# A nanobody against an actinomycete isomerase

A methionine on a helix near the start of the target chain meets three parts of this nanobody at once: the framework and the binding loops CDR1 and CDR3. The target is 2-(1,2-epoxy-1,2-dihydrophenyl)acetyl-CoA isomerase from Actinomycetes. Every structure and binding outcome here is a computed estimate, presumably reasonable but never measured.

Target sequence: MATTVDVVDDGCVRTLVMNGPMSLNSLAESTANALHDQIQMAERDENIHAIVLTGAGEHFSAGGDAEGVLSAHGPSDDDAILRFMRAYQRAARAVWESPLPIIAAVSGVAYGGAFNLAIACDLVVCSRSARFCQVFLRRGLVPDFGGAFILPRIVGMQRAKELILLADEIDAVAAYDLGFVNVVVDTPDQARSHAQGLAHRISAESRLAVSLTKKLLHQSASGSFPSALELEALSQTLVLGSDKARSAFEAFRER

Starting nanobody (VHH): EVQLVESGGGLVQPGGSLTLSCAASGFTTPIDGMAWYRQAPGKKRELVAGVTSDGYTNYMDSVKGRFTISRDNAKNSVYLQMNSLRAEDTAVYYCAAATISEDKLIIKYWGQGTLVTVSS

Predicted complex (target, then binder):
């Protein structure tokens, strides 16, 4: 019984809930495909302005199901294993590249690929119960879901190597101090509520301006200063021509 | 000591309904996951439905839309409402409780089982 992705909408905020009660919300191939598909559906729905990603119950996710993959396909079926890994990669790309803001609400277990899925989100809210672990080497695996790319860009290379090579579990306070968690709250329900509150705050802004701002931030990590300024100029030009920008500017002037 | 006690099994005609109950006792800490499994003669035990502490449910495909799992955290009880029963639903039904070990759920506790027979 694979983890499902349940959809709960509240106004313009879509919450995606990974629901696998007996597997700690582990990421099956079908789970990764459902995450990708639900994110794409949200992008195409003009009524949805932000996404919250969370786990059902007390945990975020135990991460990828490598034992399930090996049992279903066998270790000598490299093509099938690669196709399974591509499903994980499509989900990670869907989160990372989405024009919508995506906020992770993390409690309990966030291990392996789930850790990396959480930090692929734009903001991370966790409860004090959160447990983060780059468990890969303890299972004879390498990092997936883009973790080797994302984690050093957030915490720096030395801290990323420490987390990945030692594979020690860290708590919510350490995660906040390292900089990959934005907010720590007391309970899982509070983490979900806080993430939903942040999603609603961002949703009050222009959908176009939010999308272009996310793109500018991501492009700056890999581009030159002149190319960053060029994208900035074009993005600002598109925004300044919009009715939303005119309405916001008029409201500011009339305060 | 931790105990899971199932009840509600019996003989029912095709199309009929039954409600299974599982009372959990002896726990000093919260249960991480609760579920119903079933085992037909000569077959492996299979997961039928699971429920989280905050009420999220998941079902095997063949029972989706016919069975409903629910959980009462105050009573530490889990229930399985089985509607539109079919002959292939005939099995011993087991309540299971799981605890977390690091990043895995381990089923530590099983009930004795309750027999459900669907027969005309």
């Amino acid at each position: 019984m694979a983890t499902t992705v349940d959809v709960v909408d509240d106004g313009c905020v879509r919450t995606l809930v990974m629901n696998g009660p007996m597997s700690l919300n582990s990421l099956a191939e079908s789970t990764a495909n459902a995450l990708h598909d639900q994110i794409q559906m949200a992008e195409r729905d003009e009524n949805i302005h932000a996404i919250v990603l969370t786990g059902a119950g007390e945990h975020f996710s135990a991460g990828g199901d490598a034992e399930g993959v090996l049992s279903a396909h066998g270790p000598s079926d490299d093509d099938a294993i690669l196709r399974f890994m591509r499903a994980y990669q499509r989900a990670a790309r869907a989160v990372w590249e989405s024009p919508l803001p995506i906020i992770a609400a993390v409690s309990g277990v966030a291990y392996g690929g789930a850790f990396n899925l959480a930090i692929a989100c734009d903001l991370v809210v966790c409860s004090r119960s959160a447990r983060f672990c780059q468990v890969f080497l303890r299972r004879g695996l390498v990092p997936d879901f883009g973790g080797a790319f994302i984690l050093p860009r957030i915490v720096g290379m030395q801290r990323a190597k420490e987390l990945i090579l030692l594979a020690d579990e860290i708590d919510a306070v350490a995660a906040y101090d390292l900089g990959f968690v934005n907010v720590v709250v007391d309970t899982p329900d509070q983490a979900r509520s806080h993430a939903q509150g942040l999603a609603h705050r961002i949703s009050a802004e222009s959908r176009l301006a939010v999308s272009l701002t996310k793109k500018l931030l991501h492009q700056s990590a890999s581009g030159s200063f002149p190319s960053a300024l060029e994208l900035e100029a074009l993005s600002q030009t598109l925004v300044l021509g919009s009715d939303k920008a005119r309405s916001a500017f008029e409201a500011f002037r009339e305060r | 000591e931790v105990q899971l006690v199932e009840s509600g099994g019996g003989l029912v005609q095709p199309g009929g309904s039954l409600t299974l109950s599982c009372a959990a006792s002896g726990f000093t800490t919260p249960i991480d996951g609760m579920a119903w499994y079933r085992q037909a003669p000569g077959k492996k035990r299979e997961l039928v439905a699971g429920v989280t502490s905050d009420g999220y449910t998941n079902y095997m495909d063949s029972v989706k839309g016919r069975f409903t799992i629910s959980r009462d955290n105050a009573k530490n009880s889990v229930y399985l409402q089985m509607n539109s029963l079919r002959a292939e639903d005939t099995a011993v039904y087991y309540c299971a409780a799981a605890t977390i070990s690091e990043d895995k759920l381990i089923i530590k506790y099983w009930g004795q089982g309750t027999l459900v027979t669907v027969s005309s």

Numbering runs sequentially along each chain and follows no antibody scheme. The methionine is the target's Met22, initially touched by the binder's Ala35, Leu47, Leu105 and Ile107. Each trial makes one mutation in the parent sequence, meaning the best binder design so far, and is compared with it.

## CDR2 beside the target's Gly57

The binder's Asp54, in CDR2, rests against Gly57 in a target loop. Is the nanobody predicted to bind better with D54N?

No, worse, so the parent sequence stands. Asparagine, a neutral amide of about the same size, still touches the target's Gly57 and also reaches Glu58. These contacts do not explain the loss.

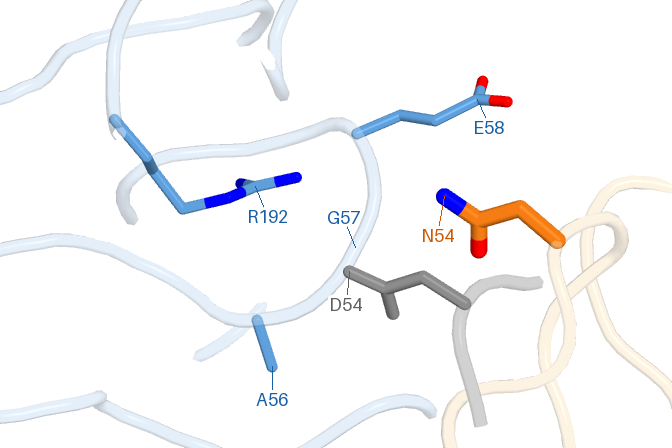
The D54N site, with the old side chain in gray, the new one in orange, and the target's Ala56, Gly57, Glu58 and Arg192 in blue. In every panel, a dashed line is a polar contact in that particular model; a bond that most other predictions lack is treated as absent in the text.

D54H replaces the same aspartate, next to the target's Gly57, with histidine. Is this variant expected to keep, gain or lose binding?

It is likely to lose binding, and is set aside. His54 lies against the target's Glu58 and forms a hydrogen bond to it. The ring may be too bulky for this spot, costing more than the bond returns.

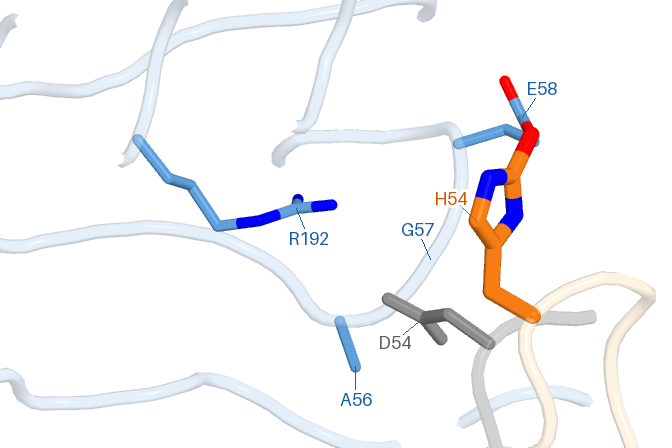
D54H beside the target's Ala56, Gly57, Glu58 and Arg192.

## The charged stretch of CDR3

The binder's Lys104 follows two acidic residues in CDR3 and forms a salt bridge with the target's Glu67. Does K104L raise, lower or preserve predicted binding?

It raises it, and K104L enters the parent sequence. The nanobody shifts on the target, and Leu104 settles against the target's Tyr111, Cys133 and Arg138, with a backbone hydrogen bond to Arg139. An aromatic ring, a cysteine and the hydrocarbon stem of an arginine offer a largely nonpolar surface, and covering it plausibly pays more than the salt bridge did.

The change spreads beyond CDR3. The binder's Asp32 gains contact with the target's Leu24 and a hydrogen bond to His59, while the binder's Tyr37 reaches the target's Met22 as its Leu47 lets go. The binder's Glu102 loses its salt bridge to the target's Arg138, and its Asp103 leaves the target's Tyr111.

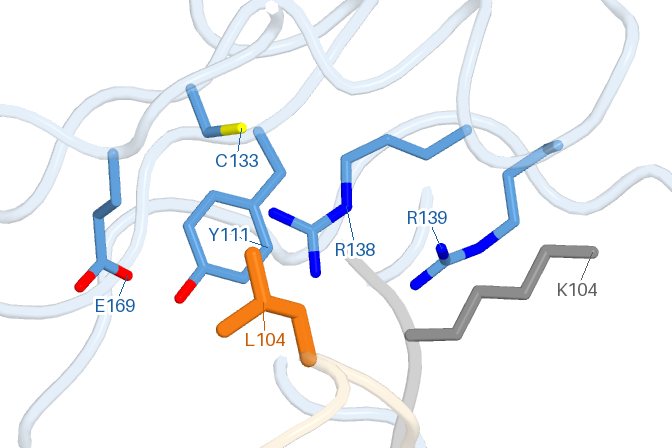
K104L, with the old binder laid onto the new pose, near the target's Tyr111, Cys133, Arg138, Arg139 and Glu169.

## CDR2 around the target's Ala56

The binder's Thr52 touches the target's Pro21, Ala56 and Gly57. Is the T52N variant modelled as a stronger binder than the parent sequence, or a weaker one?

Neither: it is predicted to bind about equally, and threonine stays. Asn52 keeps those contacts and adds a hydrogen bond to the target's Asn19. Nearby, the binder's Tyr56 gains contact with that asparagine and a hydrogen bond to the target's Asp6. Polar groups must shed water to pair up, so the new bonds may only break even.

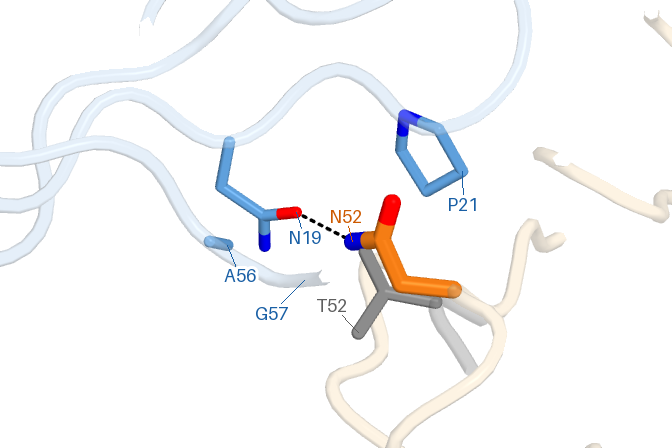
T52N among the target's Asn19, Pro21, Ala56 and Gly57.

The binder's Tyr56 spans the target's Val17, on a strand, and Ala56, in a loop. Should Y56L be a priority when choosing binders to make?

No, predicted binding falls sharply, and tyrosine is retained. Leu56 touches the target's Ala56 but misses Val17. Being nonpolar is apparently not enough here, and the reach and flat face of the ring probably matter.

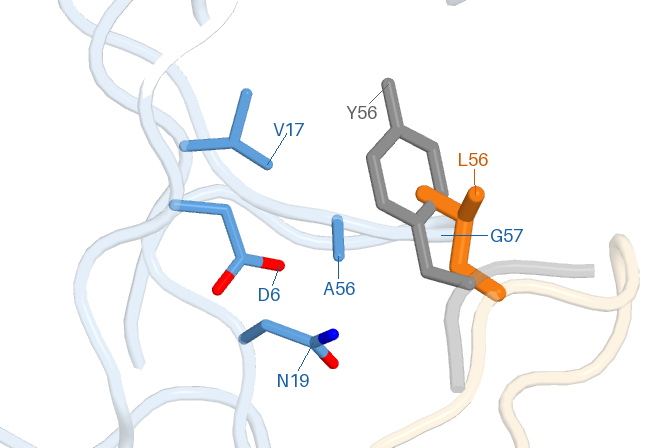
Y56L with the target's Asp6, Val17, Asn19, Ala56 and Gly57.

## CDR3 along the target's Leu24 and Tyr111

The binder's Ile106 nestles against the target's Ser23, Leu24 and Ala62. Is the nanobody expected to bind better with I106M?

No, worse, and the parent sequence is unchanged. Met106 holds the target's Ser23 and Leu24 but loses Ala62, while the binder's Ile100 trades the target's Tyr111 for Val109. A flexible, unbranched chain may fill this space less snugly than a compact one.

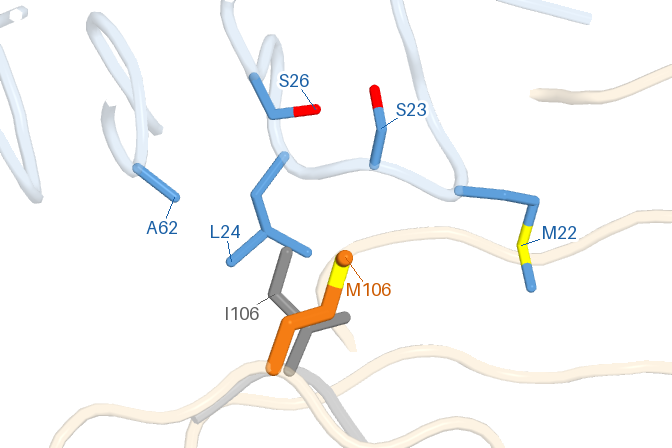
I106M beside the target's Met22, Ser23, Leu24, Ser26 and Ala62.

The binder's Leu104 covers the target's Tyr111, Cys133 and Arg138, with a backbone hydrogen bond to Arg139. Would L104Y be expected to keep, gain or lose binding?

It is likely to keep it, and leucine stays. Tyr104 preserves all those interactions and extends to the target's Val135 and Glu169. The site seems to have room for a ring, but leucine may already cover the surface that counts.

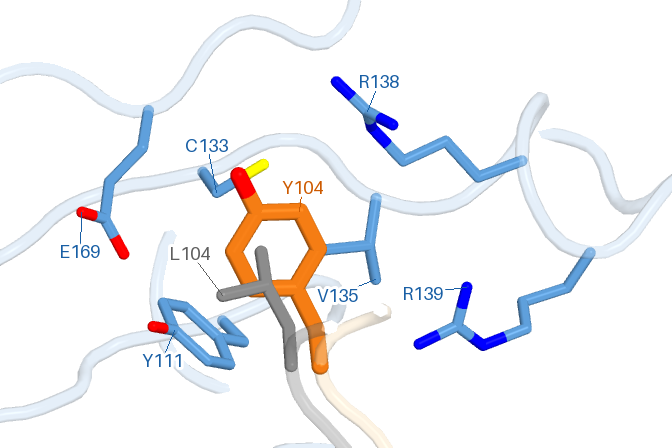
L104Y among the target's Tyr111, Cys133, Val135, Arg138, Arg139 and Glu169.

## CDR2 between the target's Pro21 and Glu58

The binder's Gly50 only grazes the target's Pro21. Does G50F raise, lower or preserve computed binding?

It lowers it greatly, so glycine remains. Phe50 does lie against the proline, but the binder's Thr57 loses its backbone hydrogen bond to the target's Asn19, and the binder's Asn58 parts from the target's Met1 and Pro21. The ring probably acts as a wedge, lifting the neighbouring stretch of CDR2 away.

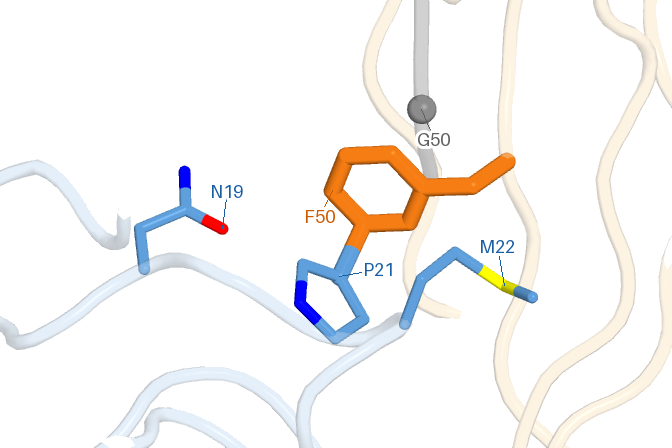
G50F facing the target's Asn19, Pro21 and Met22.

In the current pose, the binder's Asp54 touches the target's Gly57 and forms a salt bridge with Arg192, while sitting close to the like charge of Asp189. Is the D54S variant predicted to be a stronger binder than the parent sequence, or a weaker one?

A stronger one, and D54S is carried forward. Ser54 forms a hydrogen bond with the target's Glu58, although the salt bridge goes and the binder's Asn58 loses the target's Met1.

Removing a negative charge near the target's acidic residues may help. Yet asparagine and histidine also remove it and fare worse, and histidine even bonds to the same glutamate. Serine's small size could be the difference, as could the pose, since those trials precede K104L.

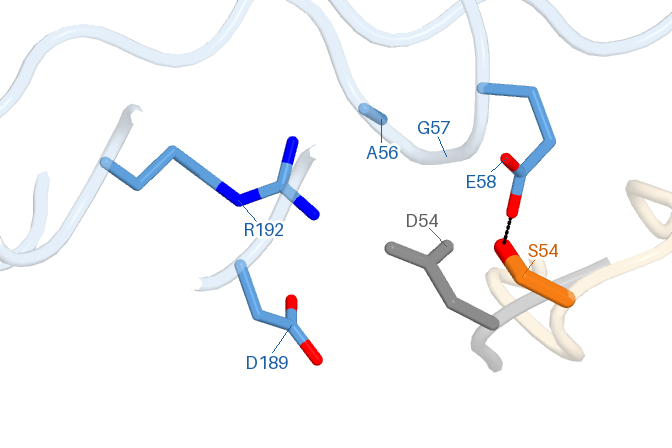
D54S near the target's Ala56, Gly57, Glu58, Asp189 and Arg192.

With Ser54 in place, the binder's Thr52 touches the target's Pro21 and Gly57. Does T52N deserve priority in this background?

Yes, predicted binding rises, and T52N joins the parent sequence. Asn52 stays on the target's Pro21 and forms a hydrogen bond to the backbone of Ala56. The binder's Ser54 now touches the target's Gly57, and its Asn58 regains the target's Met1.

The same mutation makes no clear difference alongside Asp54, so serine presumably lets the amide find a more useful partner. A neutral mutation can be worth testing again once a neighbour changes.

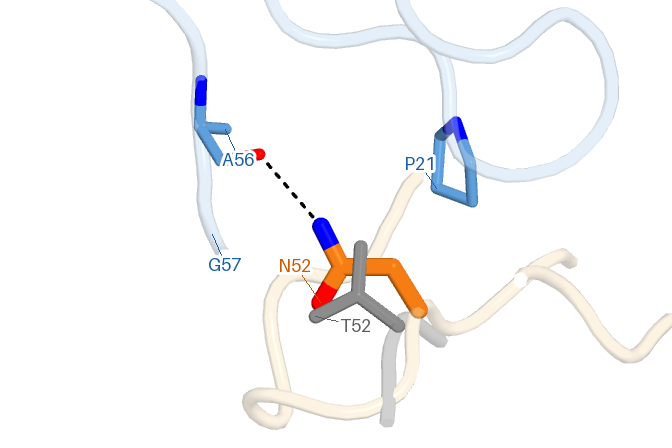
T52N with the target's Pro21, Ala56 and Gly57.

## CDR1 against the target's Met22

The binder's Ala35 sits directly against the target's Met22. Is the nanobody predicted to bind better with A35Y?

No, far worse, and alanine is kept. The variant cannot be placed reliably on the target, so there are no new contacts to interpret. A reasonable guess is that the tyrosine ring takes up room the methionine needs.

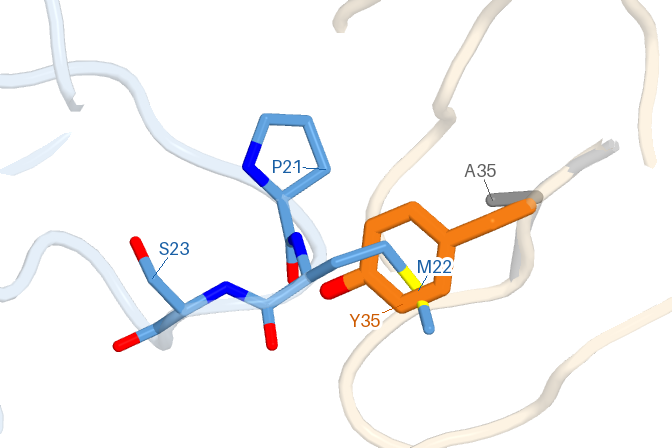
The A35Y variant laid onto the earlier design's pose, beside the target's Pro21, Met22 and Ser23.

## CDR3 at the target's Cys133 and Ala62

L104V shortens the binder's side chain that rests on the target's Tyr111, Cys133 and Arg138. Is the variant expected to keep, gain or lose binding?

It is likely to lose binding, and is not adopted. Val104 retains the target's Tyr111 and the backbone hydrogen bond to Arg139, and picks up Val135, but gives up Cys133 and Arg138. Elsewhere, the binder's Tyr37 recovers a contact with the target's Met22 that lapsed with T52N. Valine is probably too short to span the patch.

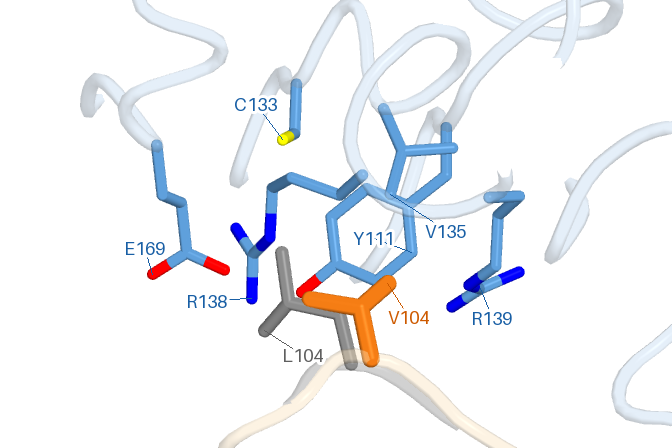
L104V against the target's Tyr111, Cys133, Val135, Arg138, Arg139 and Glu169.

L104I keeps the size of the leucine that covers the target's Tyr111, Cys133 and Arg138, but moves its branch point. Does it raise, lower or preserve modelled binding?

It preserves it, and the parent sequence keeps leucine. Ile104 touches the target's Tyr111, Cys133 and Val135 and maintains the backbone hydrogen bond to Arg139. Like valine it misses the target's Arg138, but like leucine and tyrosine it reaches Cys133, which suggests that the cysteine is the more important contact.

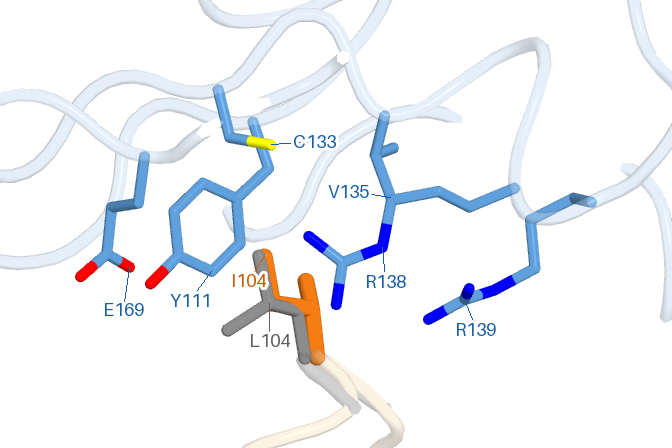
L104I beside the target's Tyr111, Cys133, Val135, Arg138, Arg139 and Glu169.

I106P puts proline where the binder's isoleucine meets the target's Ser23, Leu24 and Ala62. Is the expected result a stronger binder than the parent sequence, or a weaker one?

Neither: predicted binding is about equal, and isoleucine remains. Pro106 gives up the target's Leu24 but holds Ser23 and Ala62, and the binder's Tyr37 again reaches the target's Met22. Methionine at this position keeps the target's Leu24, loses Ala62 and fares worse, so a compact fit against the alanine may matter more.

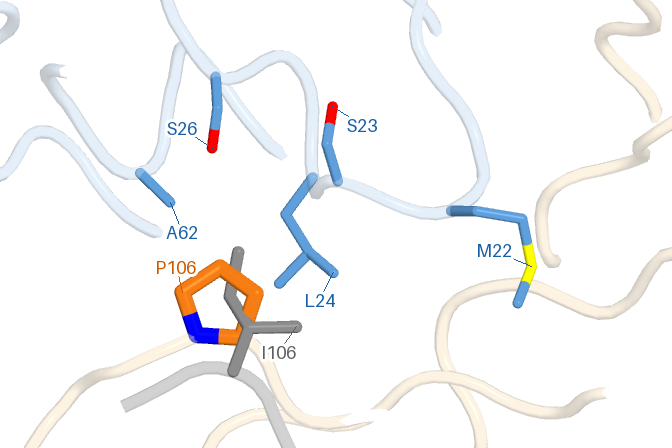
I106P among the target's Met22, Ser23, Leu24, Ser26 and Ala62.

## CDR2 at the target's Pro21

The binder's Asn52 leans on the target's Pro21 and forms a hydrogen bond to the backbone of Ala56. Should N52Y move up the list of binders to make?

No, predicted binding falls, and asparagine stays. Tyr52 spreads across the target's Gly20, Pro21, Ala56, Gly57 and Glu58, with hydrogen bonds to Asn25 and the backbone of Gly20. The binder's Tyr56 gains the target's Asp6 and Asn19, and its Tyr37 gains the target's Met22.

However, the binder's Ser54 loses its hydrogen bond to the target's Glu58, and both Ser54 and Tyr56 leave the target's Gly57. The large ring seems to win its contacts by displacing well-placed neighbours.

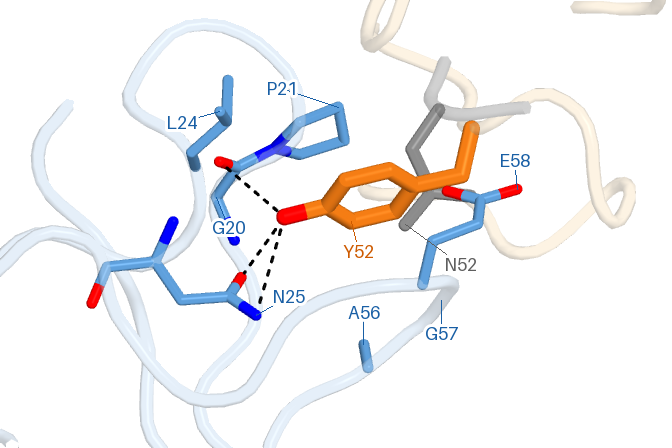
N52Y with the target's Gly20, Pro21, Leu24, Asn25, Ala56, Gly57 and Glu58.

## The whole interface

The best design overall carries K104L, D54S and T52N. It is predicted to bind far better than the starting nanobody, and its interface is modelled with confidence.

Final sequence: EVQLVESGGGLVQPGGSLTLSCAASGFTTPIDGMAWYRQAPGKKRELVAGVNSSGYTNYMDSVKGRFTISRDNAKNSVYLQMNSLRAEDTAVYYCAAATISEDLLIIKYWGQGTLVTVSS

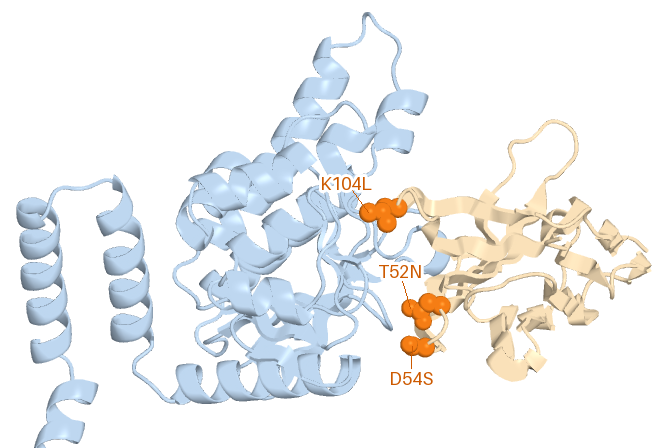
The whole final complex, with the target in pale blue, the binder in pale orange and the side chains that differ from the start as orange spheres.

In CDR3, the predictions favor a hydrophobic side chain at position 104 long enough to reach the target's Tyr111 and Cys133, with leucine, isoleucine and tyrosine serving about equally. At position 106 they favor a compact residue, isoleucine or proline, against the target's Ser23 and Ala62.

In CDR2, they favor the small polar pair Asn52 and Ser54, which form hydrogen bonds to the target's loop from Ala56 to Glu58, together with the aromatic Tyr56. Where the binder approaches the target's Pro21 and Met22, they favor leaving its Gly50 and Ala35 small.

The largest predicted losses come from aromatic rings at binder positions 35 and 50 and from leucine at 56. Also worth avoiding are lysine or valine at 104, methionine at 106, tyrosine at 52 and, at least in the starting pose, asparagine or histidine at 54. Across the site, the predictions favor a side chain that fits alongside its neighbours over one that simply touches more of the target.